# A nanobody against a Chitinimonas phosphate-binding protein

The target is a phosphate ABC transporter substrate-binding protein from Chitinimonas, possibly a single domain of it.

Target sequence: MHMLSLPLSLLLLSTTARAELVVVTSHESPISQLSRAQLAEVFSGRTRIVNGHAITPVEYENADRERFYQQVLGRSPSQMRTIWAKLLFTGDGQPPRVFGSYAEARSQLLADRGLITYIDSKQLGPGLKVIFP

Starting nanobody (VHH): QVQLVESGGGLVQPGGSLRLSCVDSRSIFSLYVNNWYRQAPGKERELVAALDPFGFAAYADSVKGRFTISRDNAKNTVYLQMRDLKPEDTAVYYCNLRREGRLGEGPWGQGTQVTVSS

Structure prediction before any mutation:
């Protein structure tokens, strides 16, 4: 009886202790809530416009990249690199720019209303809004 | 005036190496996708390597693992390091700059000849 409650408690602690990954943009951005399918199109480079607004994905050096692509897009980092290489070669796009830090990426998001990135929800701060989930 | 100048070509034996250079006298290559193309006699020009403004590189399957594209912003120079050269790599090599989303756009240089001969 006691063993069944331990596994459930561990699952709840895992969900509450682990940061939820969120996609964010400038609070002043006209970009609003995006679906998982729209994020897949944006981060894979298939679109630069969502709901009539220009949109540009960026990243920063972080430990969450593999988890983001796997959980939100269902892709490994190597699958994403293959997608981006094809885009570059066909002239259809390029991979998201990777900034050196969260602070640098945040500064860019605040300066450009079309930028989106993913973050650990614990890093959410003034001037940004969540657009996924 | 000439905007792109390729150099570093020559005659090499199979298995040899060459480093091609492309100098942009206008100093704008850091804003563009930098490309190397090649054209063998009687064939269409083909893209062999591309480097985006932020350092992501991609290669044609035929040269992957043997060629490396790089950029030195301080020297306004893009390089193509070619290793383990094969007779089928014989071609005129051209560097090219394009804006994102426009393949084949931009100025072309005169090219530099690479000949791999046993």
């Amino acid at each position: 009886m006691h063993m069944l409650s331990l596994p459930l408690s561990l699952l709840l602690l895992s969900t509450t202790a682990r940061a939820e990954l969120v996609v964010v943009t400038s609070h002043e951005s006209p970009i609003s809530q995006l679906s998982r399918a729209q994020l897949a199109e944006v981060f894979s480079g298939r679109t630069r416009i969502v709901n009539g607004h220009a949109i540009t994905p960026v990243e920063y050096e972080n430990a969450d990249r593999e988890r983001f692509y796997q959980q939100v897009l269902g892709r490994s980092p190597s699958q994403m690199r293959t997608i981006w290489a094809k885009l570059l070669f066909t002239g259809d796009g390029q991979p998201p720019r990777v900034f050196g830090s969260y602070a640098e990426a945040r500064s860019q998001l605040l300066a450009d209303r079309g930028l989106i990135t993913y973050i650990d929800s614990k890093q959410l701060g003034p001037g940004l809004k969540v657009i996924f989930p | 005036q000439v905007q792109l100048v390729e150099s570093g070509g020559g005659l090499v034996q199979p298995g040899g190496s060459l480093r091609l250079s492309c100098v942009d006298s206008r100093s704008i290559f850091s804003l563009y996708v930098n490309n190397w193309y090649r054209q063998a006699p009687g064939k269409e020009r083909e893209l062999v390597a591309a480097l985006d403004p932020f350092g992501f590189a991609a290669y044609a399957d035929s040269v992957k693992g043997r060629f490396t594209i790089s950029r030195d912003n301080a020297k306004n120079t893009v390089y193509l390091q070619m290793r383990d050269l094969k007779p089928e790599d014989t071609a005129v090599y051209y560097c090219n700059l394009r804006r994102e989303g426009r393949l084949g756009e931009g100025p072309w240089g005169q090219g530099t000849q690479v000949t791999v001969s046993s």

The site combines helical target residues, including Arg81, Trp84, Ala85, Leu88, Phe89 and Thr90, with loop residues Gly45, Arg48 and Gly91 through Arg97. Numbering is sequential along each chain, with no antibody scheme.

All structures and binding outcomes here come from computation, not experiment. Each candidate is built on and compared with the reference, the best design so far, which is initially the starting nanobody. Changes are always to the binder.

## CDR2 and CDR3 across the site

The binder with Asp52 to Asn and Phe54 to Tyr, both in CDR2, is predicted to be a stronger hit than the reference. Asn52 keeps the packing on target Leu88 and adds a hydrogen bond to target Gln94, plausibly because an amide can donate one where a carboxylate cannot. Tyr54 lies against target Arg97, as Phe did. This candidate becomes the reference.

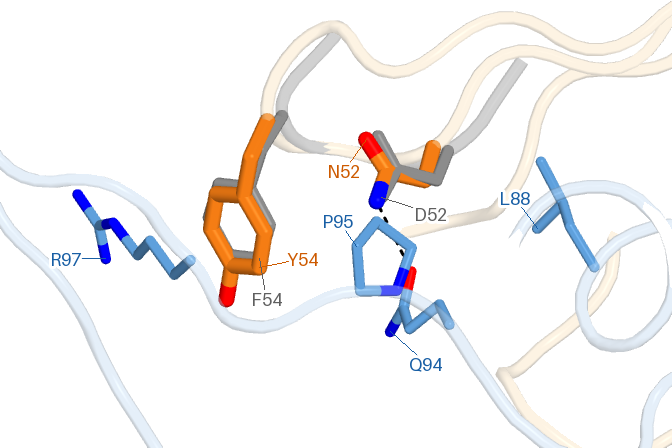
Asp52 to Asn and Phe54 to Tyr near target Leu88, Gln94 and Arg97, with old side chains gray, new ones orange and target residues blue. Only one of the repeated predictions is pictured each time, with dashes for its possible hydrogen bonds; the text goes by what most predictions agree on, which may be fewer bonds.

Changing Pro53 to Val, Phe56 to His, Tyr59 to Asn and Leu103 to Ala is expected to weaken binding greatly. The candidate has no reliable placement on the target. In the reference, CDR2's Phe56 nestles among target Arg81, Trp84, Ala85, Leu88 and Pro95, and CDR3's Leu103 rests on target Thr90, while Pro53 and Tyr59 only graze the surface. A more polar ring at 56 is a plausible cause, but the changes cannot be separated.

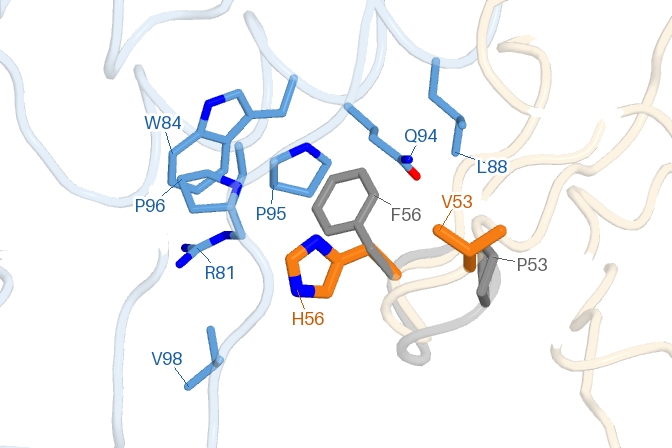
Phe56 to His and Pro53 to Val, overlaid on the reference pose near target Trp84, Leu88, Gln94 and Pro95.

The next candidate carries Asn52 to Asp, Tyr54 to Glu, Arg98 to Gly and Leu103 to Gly. It is predicted to bind far more weakly than the reference, and its pose is uncertain. It gives up the amide that bonds to target Gln94, the ring on target Arg97, the arginine that bonds to the backbone of target Leu88 and the leucine on target Thr90. The glycines may also loosen CDR3.

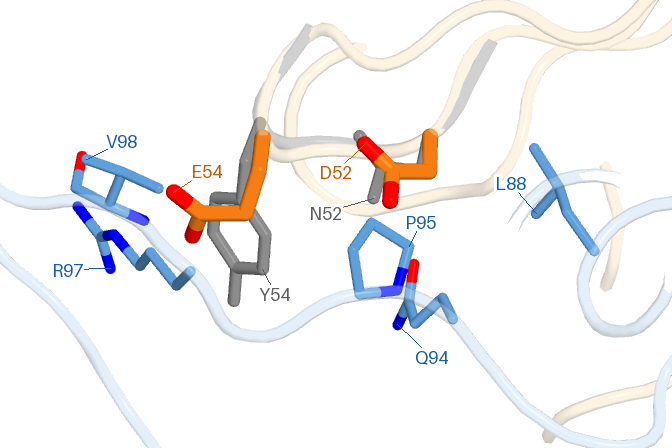
Asn52 to Asp and Tyr54 to Glu, overlaid on the reference pose near target Leu88, Gln94 and Arg97.

Changing Gly101 to Ala in CDR3 leaves the predicted hold neither tighter nor looser. Glycine makes a backbone-to-backbone hydrogen bond with target Gly91, which alanine merely brushes. That bond appears dispensable, and the reference keeps Gly101.

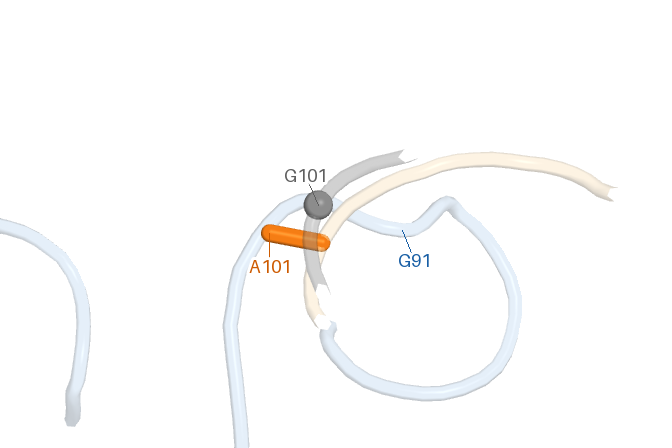
Gly101 to Ala beside target Gly91.

## CDR2 along the helix and adjoining loop

The binder with Ala58 to Asn is predicted to be a far weaker hit than the reference. Ala58's methyl group fits against target Ala85 and Phe89, and with this single substitution no dependable pose emerges. A larger, polar amide probably finds neither room nor hydrogen-bond partners on that nonpolar patch.

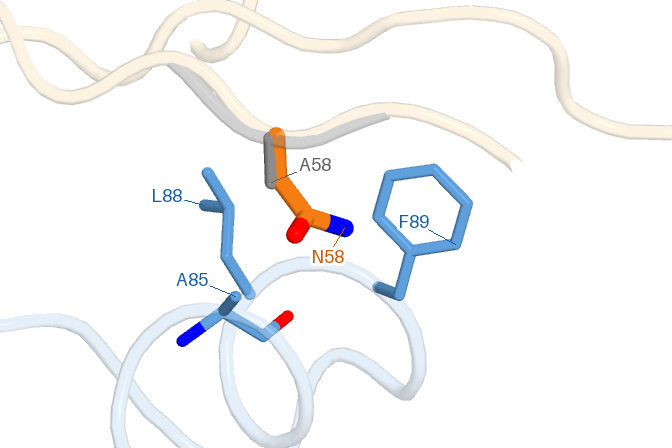
Ala58 to Asn, overlaid on the reference pose near target Ala85, Leu88 and Phe89.

Tyr54 to Phe is expected to leave binding about as it is. Either ring packs on target Arg97, so the hydroxyl seems to add little in this design. That points to Asn52 as the likelier source of the first candidate's gain. Tyr54 stays.

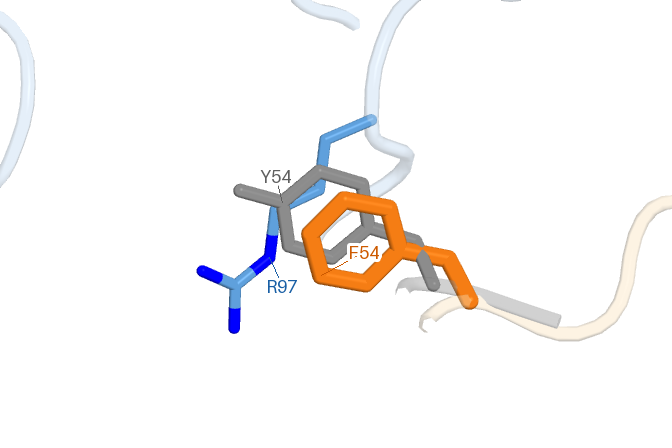
Tyr54 to Phe against target Arg97.

With Asn52 to Thr and Tyr54 to Arg, the binder is predicted to bind far more weakly than the reference. It has no trustworthy pose. Threonine may not reach target Gln94 as asparagine does, and arginine would put a positive charge beside target Arg97 in place of a ring. Either could contribute.

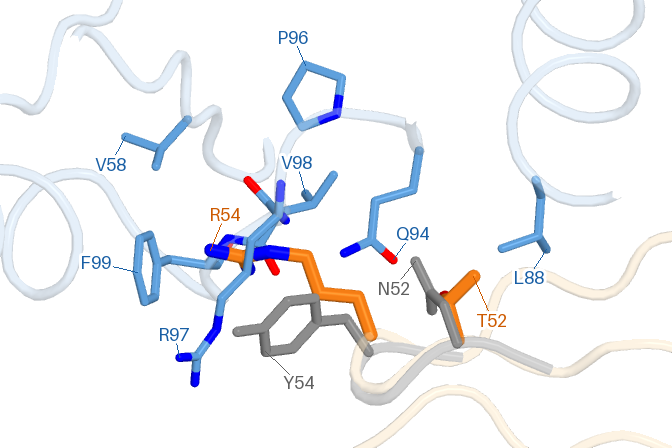
Tyr54 to Arg and Asn52 to Thr, overlaid on the reference pose near target Leu88, Gln94 and Arg97.

## The CDR3 edge

Changing Gly101 to Arg makes the predicted hold tighter. In place of glycine's backbone bond to target Gly91, arginine hydrogen-bonds to the backbones of target Gly45 and Asp92 and packs on Asp92. Its length and multiple donors reach groups that glycine and alanine cannot, apparently outweighing the nearby like charge of target Arg48. This candidate becomes the reference.

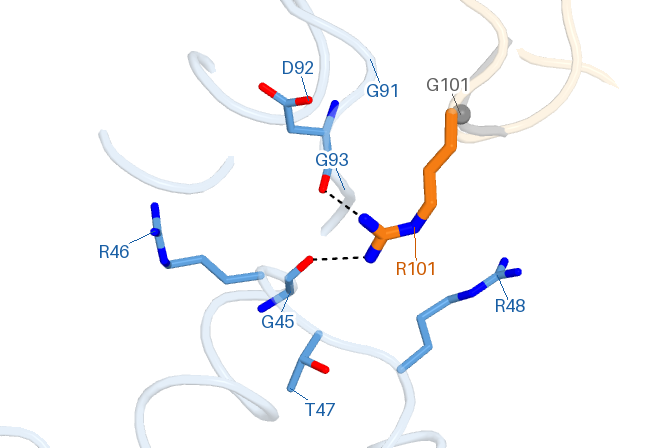
Gly101 to Arg among target Gly45, Arg48, Gly91 and Asp92.

## CDR1, CDR2 and neighboring contacts

The binder with Phe29 to Ile and Asn34 to Ser in CDR1, plus Pro53 to Ser and Tyr59 to Trp in CDR2, is predicted to be a stronger hit than the reference. Positions 29 and 34 make no lasting target contact before or after, and position 53 loses its faint touch on target Gln94. Trp59 only skims target Arg81 and Phe89.

The visible gain is at the unchanged Tyr54, which now also packs on target Gln94 and Pro96 and hydrogen-bonds to the backbone of target Pro95. CDR2 may have settled differently, though no single change can take the credit. All four are carried into the new reference.

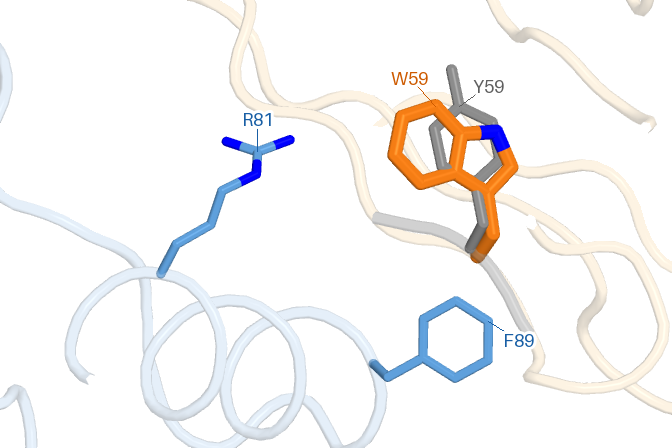
Tyr59 to Trp near target Arg81 and Phe89.

Changing Tyr54 to Gln, Ala58 to Pro, Trp59 to Thr and Glu100 to Lys is expected to weaken binding. Gln54 retains only the contact with target Arg97. Lys100 still touches target Gln94 but loses glutamate's hydrogen bond to it and the salt bridge with target Arg48. Pro58 adds packing on target Leu88, Thr59 only grazes target Phe89, and framework Ala60 loses contact with Phe89. The losses at 54 and 100 are plausible causes, though neither is isolated.

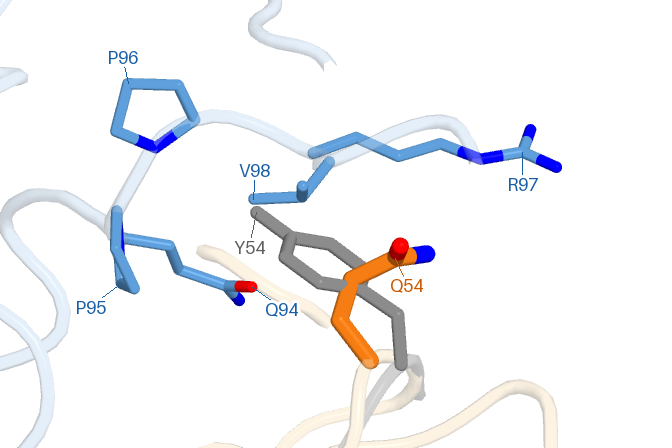
Tyr54 to Gln beside target Gln94, Pro95, Pro96 and Arg97.

With Ala50 to Val in CDR2, the binder is predicted to bind about as strongly as the reference. Both residues pack on target Leu88 and Phe89, but with valine present the binder's Val33 no longer contacts Leu88. The added bulk seems to redistribute packing without improving it, and Ala50 stays.

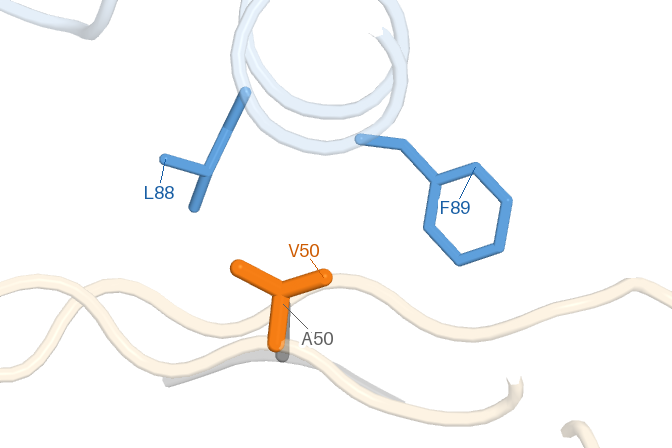
Ala50 to Val against target Leu88 and Phe89.

## The target loops

Changing Asn52 to Asp and Arg101 to Phe makes the predicted hold looser. Asp52 touches target Leu88 and Gln94 without the hydrogen bond. In this reference, Arg101 packs on target Arg48 and bonds to the backbone of target Asp92. Phe101 packs on target Arg48, Asp92 and Gly93, but its ring cannot form that bond. Tyr54 also loses its contacts with target Gln94, Pro95 and Pro96. Extra packing apparently fails to offset these losses.

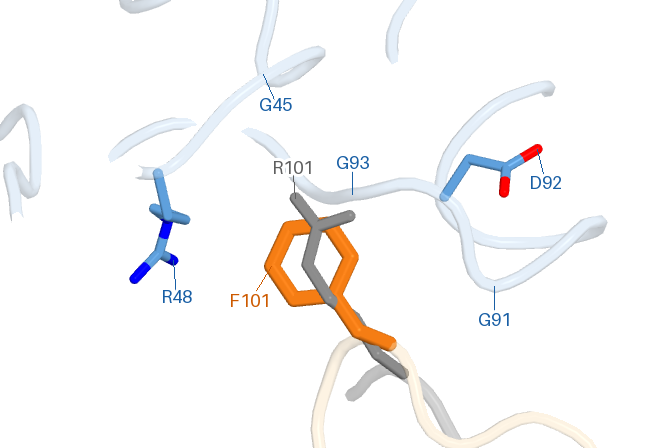
Arg101 to Phe near target Arg48, Asp92 and Gly93.

The binder with Tyr54 to Asn, Glu100 to Gly, Arg101 to Gly and Leu103 to Pro is predicted to be a far weaker hit than the reference. Asn54 touches target Arg97 and bonds to the backbone of target Pro96, but covers less of the loop than tyrosine. Gly100 leaves target Arg48 without its salt bridge, and Gly101 only brushes target Gly91. Pro103 packs on target Thr90 and Gly91. Together, the changes strip away much of the contact with the target loops, which probably explains the drop.

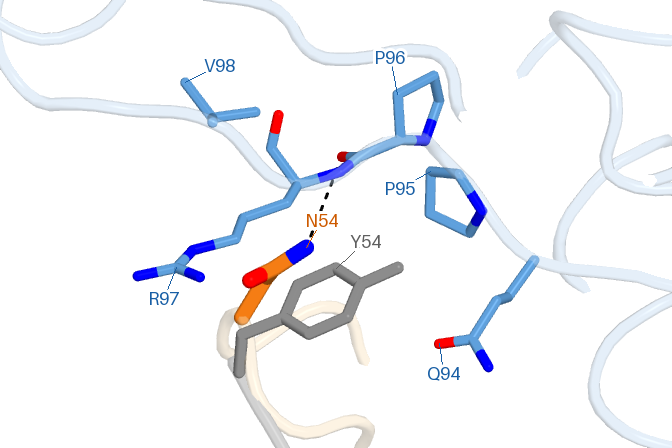
Tyr54 to Asn beside target Gln94, Pro95, Pro96 and Arg97.

## The helix–loop junction

Changing Phe56 to Arg and Leu103 to Thr is expected to weaken binding greatly. No convincing pose is found. Arginine would bring a charge into the largely nonpolar recess around target Trp84, Leu88 and Pro95, close to target Arg81. Threonine also offers less nonpolar surface to target Thr90, so the cause may be shared.

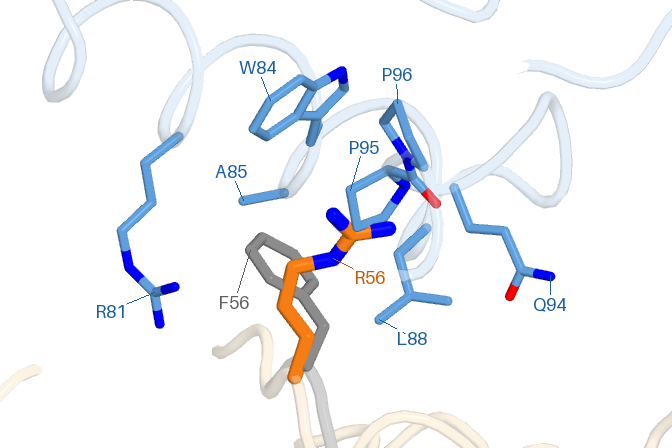
Phe56 to Arg, overlaid on the reference pose among target Arg81, Trp84, Leu88 and Pro95.

With Tyr54 to Glu alone, the binder is predicted to bind more weakly than the reference. Glutamate forms a salt bridge with target Arg97 but loses tyrosine's contacts with target Gln94, Pro95 and Pro96. The binder's Glu100 also loses its salt bridge with target Arg48 and its hydrogen bond to target Gln94. An exposed charge pair seems worth less here than a ring that spans the loop.

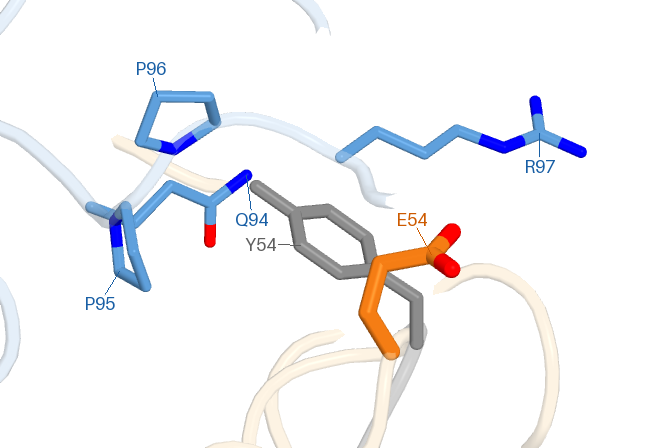
Tyr54 to Glu near target Gln94, Pro95, Pro96 and Arg97.

Changing Phe56 to Thr, Arg98 to Ala, Glu100 to Arg and Arg101 to Ser makes the predicted hold far looser. The pose is unresolved. The candidate lacks the ring at 56 and the arginines that bond to the backbones of target Leu88 and Asp92, and it reverses the charge facing target Arg48. Their separate costs are unknown.

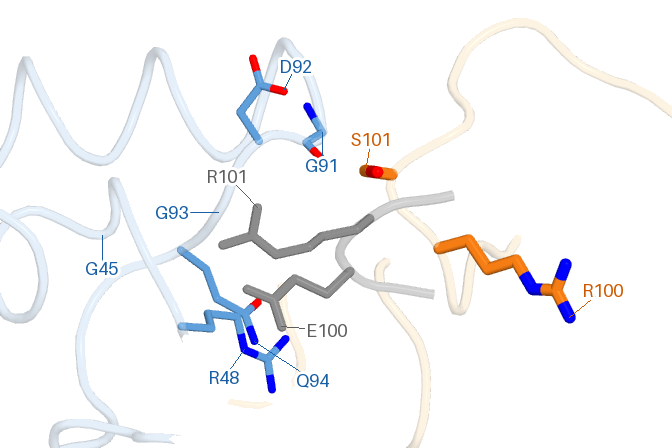
Arg101 to Ser and Glu100 to Arg, overlaid on the reference pose near target Arg48, Asp92 and Gln94.

The binder with Tyr54 to Met and Phe56 to Tyr is predicted to be a far weaker hit than the reference. Met54 keeps only the packing on target Arg97. Tyr56 still meets target Trp84 and Pro95 but loses target Arg81, Ala85 and Leu88. The recess may lack room for a hydroxyl, although the simultaneous loss of the ring at 54 leaves that unproven.

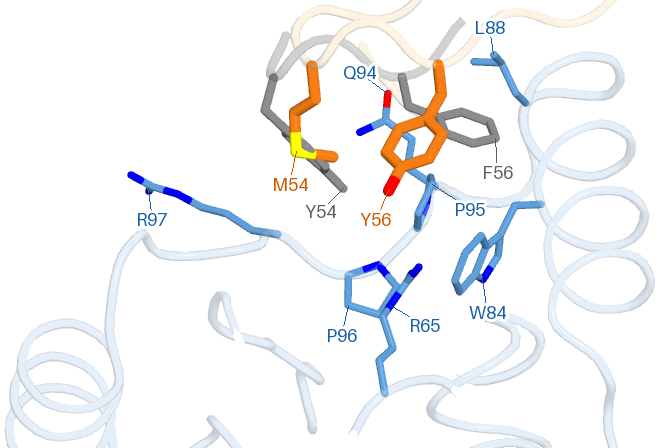
Phe56 to Tyr and Tyr54 to Met near target Trp84, Leu88, Pro95 and Arg97.

## The whole interface

The best design combines Phe29 to Ile, Asn34 to Ser, Asp52 to Asn, Pro53 to Ser, Phe54 to Tyr, Tyr59 to Trp and Gly101 to Arg. It is predicted to bind far better than the starting nanobody, with a confidently modelled interface.

Its sequence: QVQLVESGGGLVQPGGSLRLSCVDSRSIISLYVSNWYRQAPGKERELVAALNSYGFAAWADSVKGRFTISRDNAKNTVYLQMRDLKPEDTAVYYCNLRRERRLGEGPWGQGTQVTVSS

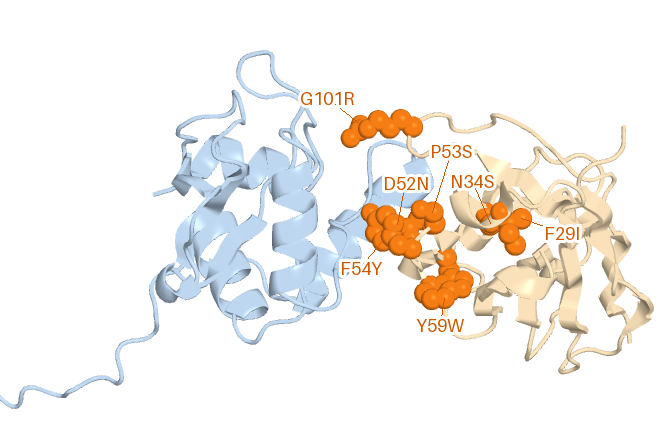
The whole complex, with the target pale blue, the binder pale orange and side chains that differ from the start as orange spheres.

On the helix, the predictions favor close nonpolar packing. Binder Val33, Leu47, Ala50, Ala58 and Ala60 cover target Leu88 and Phe89, with Leu103 on target Thr90. Position 50 tolerates valine, while 58 appears to need a compact, nonpolar residue. Phe56 fills the helix–loop junction, and every candidate replacing it fares far worse, though always alongside other changes. The backbone of binder Ala57 bonds to target Arg81, and binder Arg98 to the backbone of target Leu88.

On the loops, the predictions favor well-placed polar groups: Asn52 for target Gln94, Glu100 for target Arg48 and Gln94, and Arg101 for the backbone of target Asp92. Position 54 is best served by an aromatic ring on target Arg97, with tyrosine also reaching target Gln94 through Pro96. The predictions argue against a larger polar residue at 58, replacing Phe56, stripping CDR3 of its long side chains, or trading the ring at 54 for a salt bridge.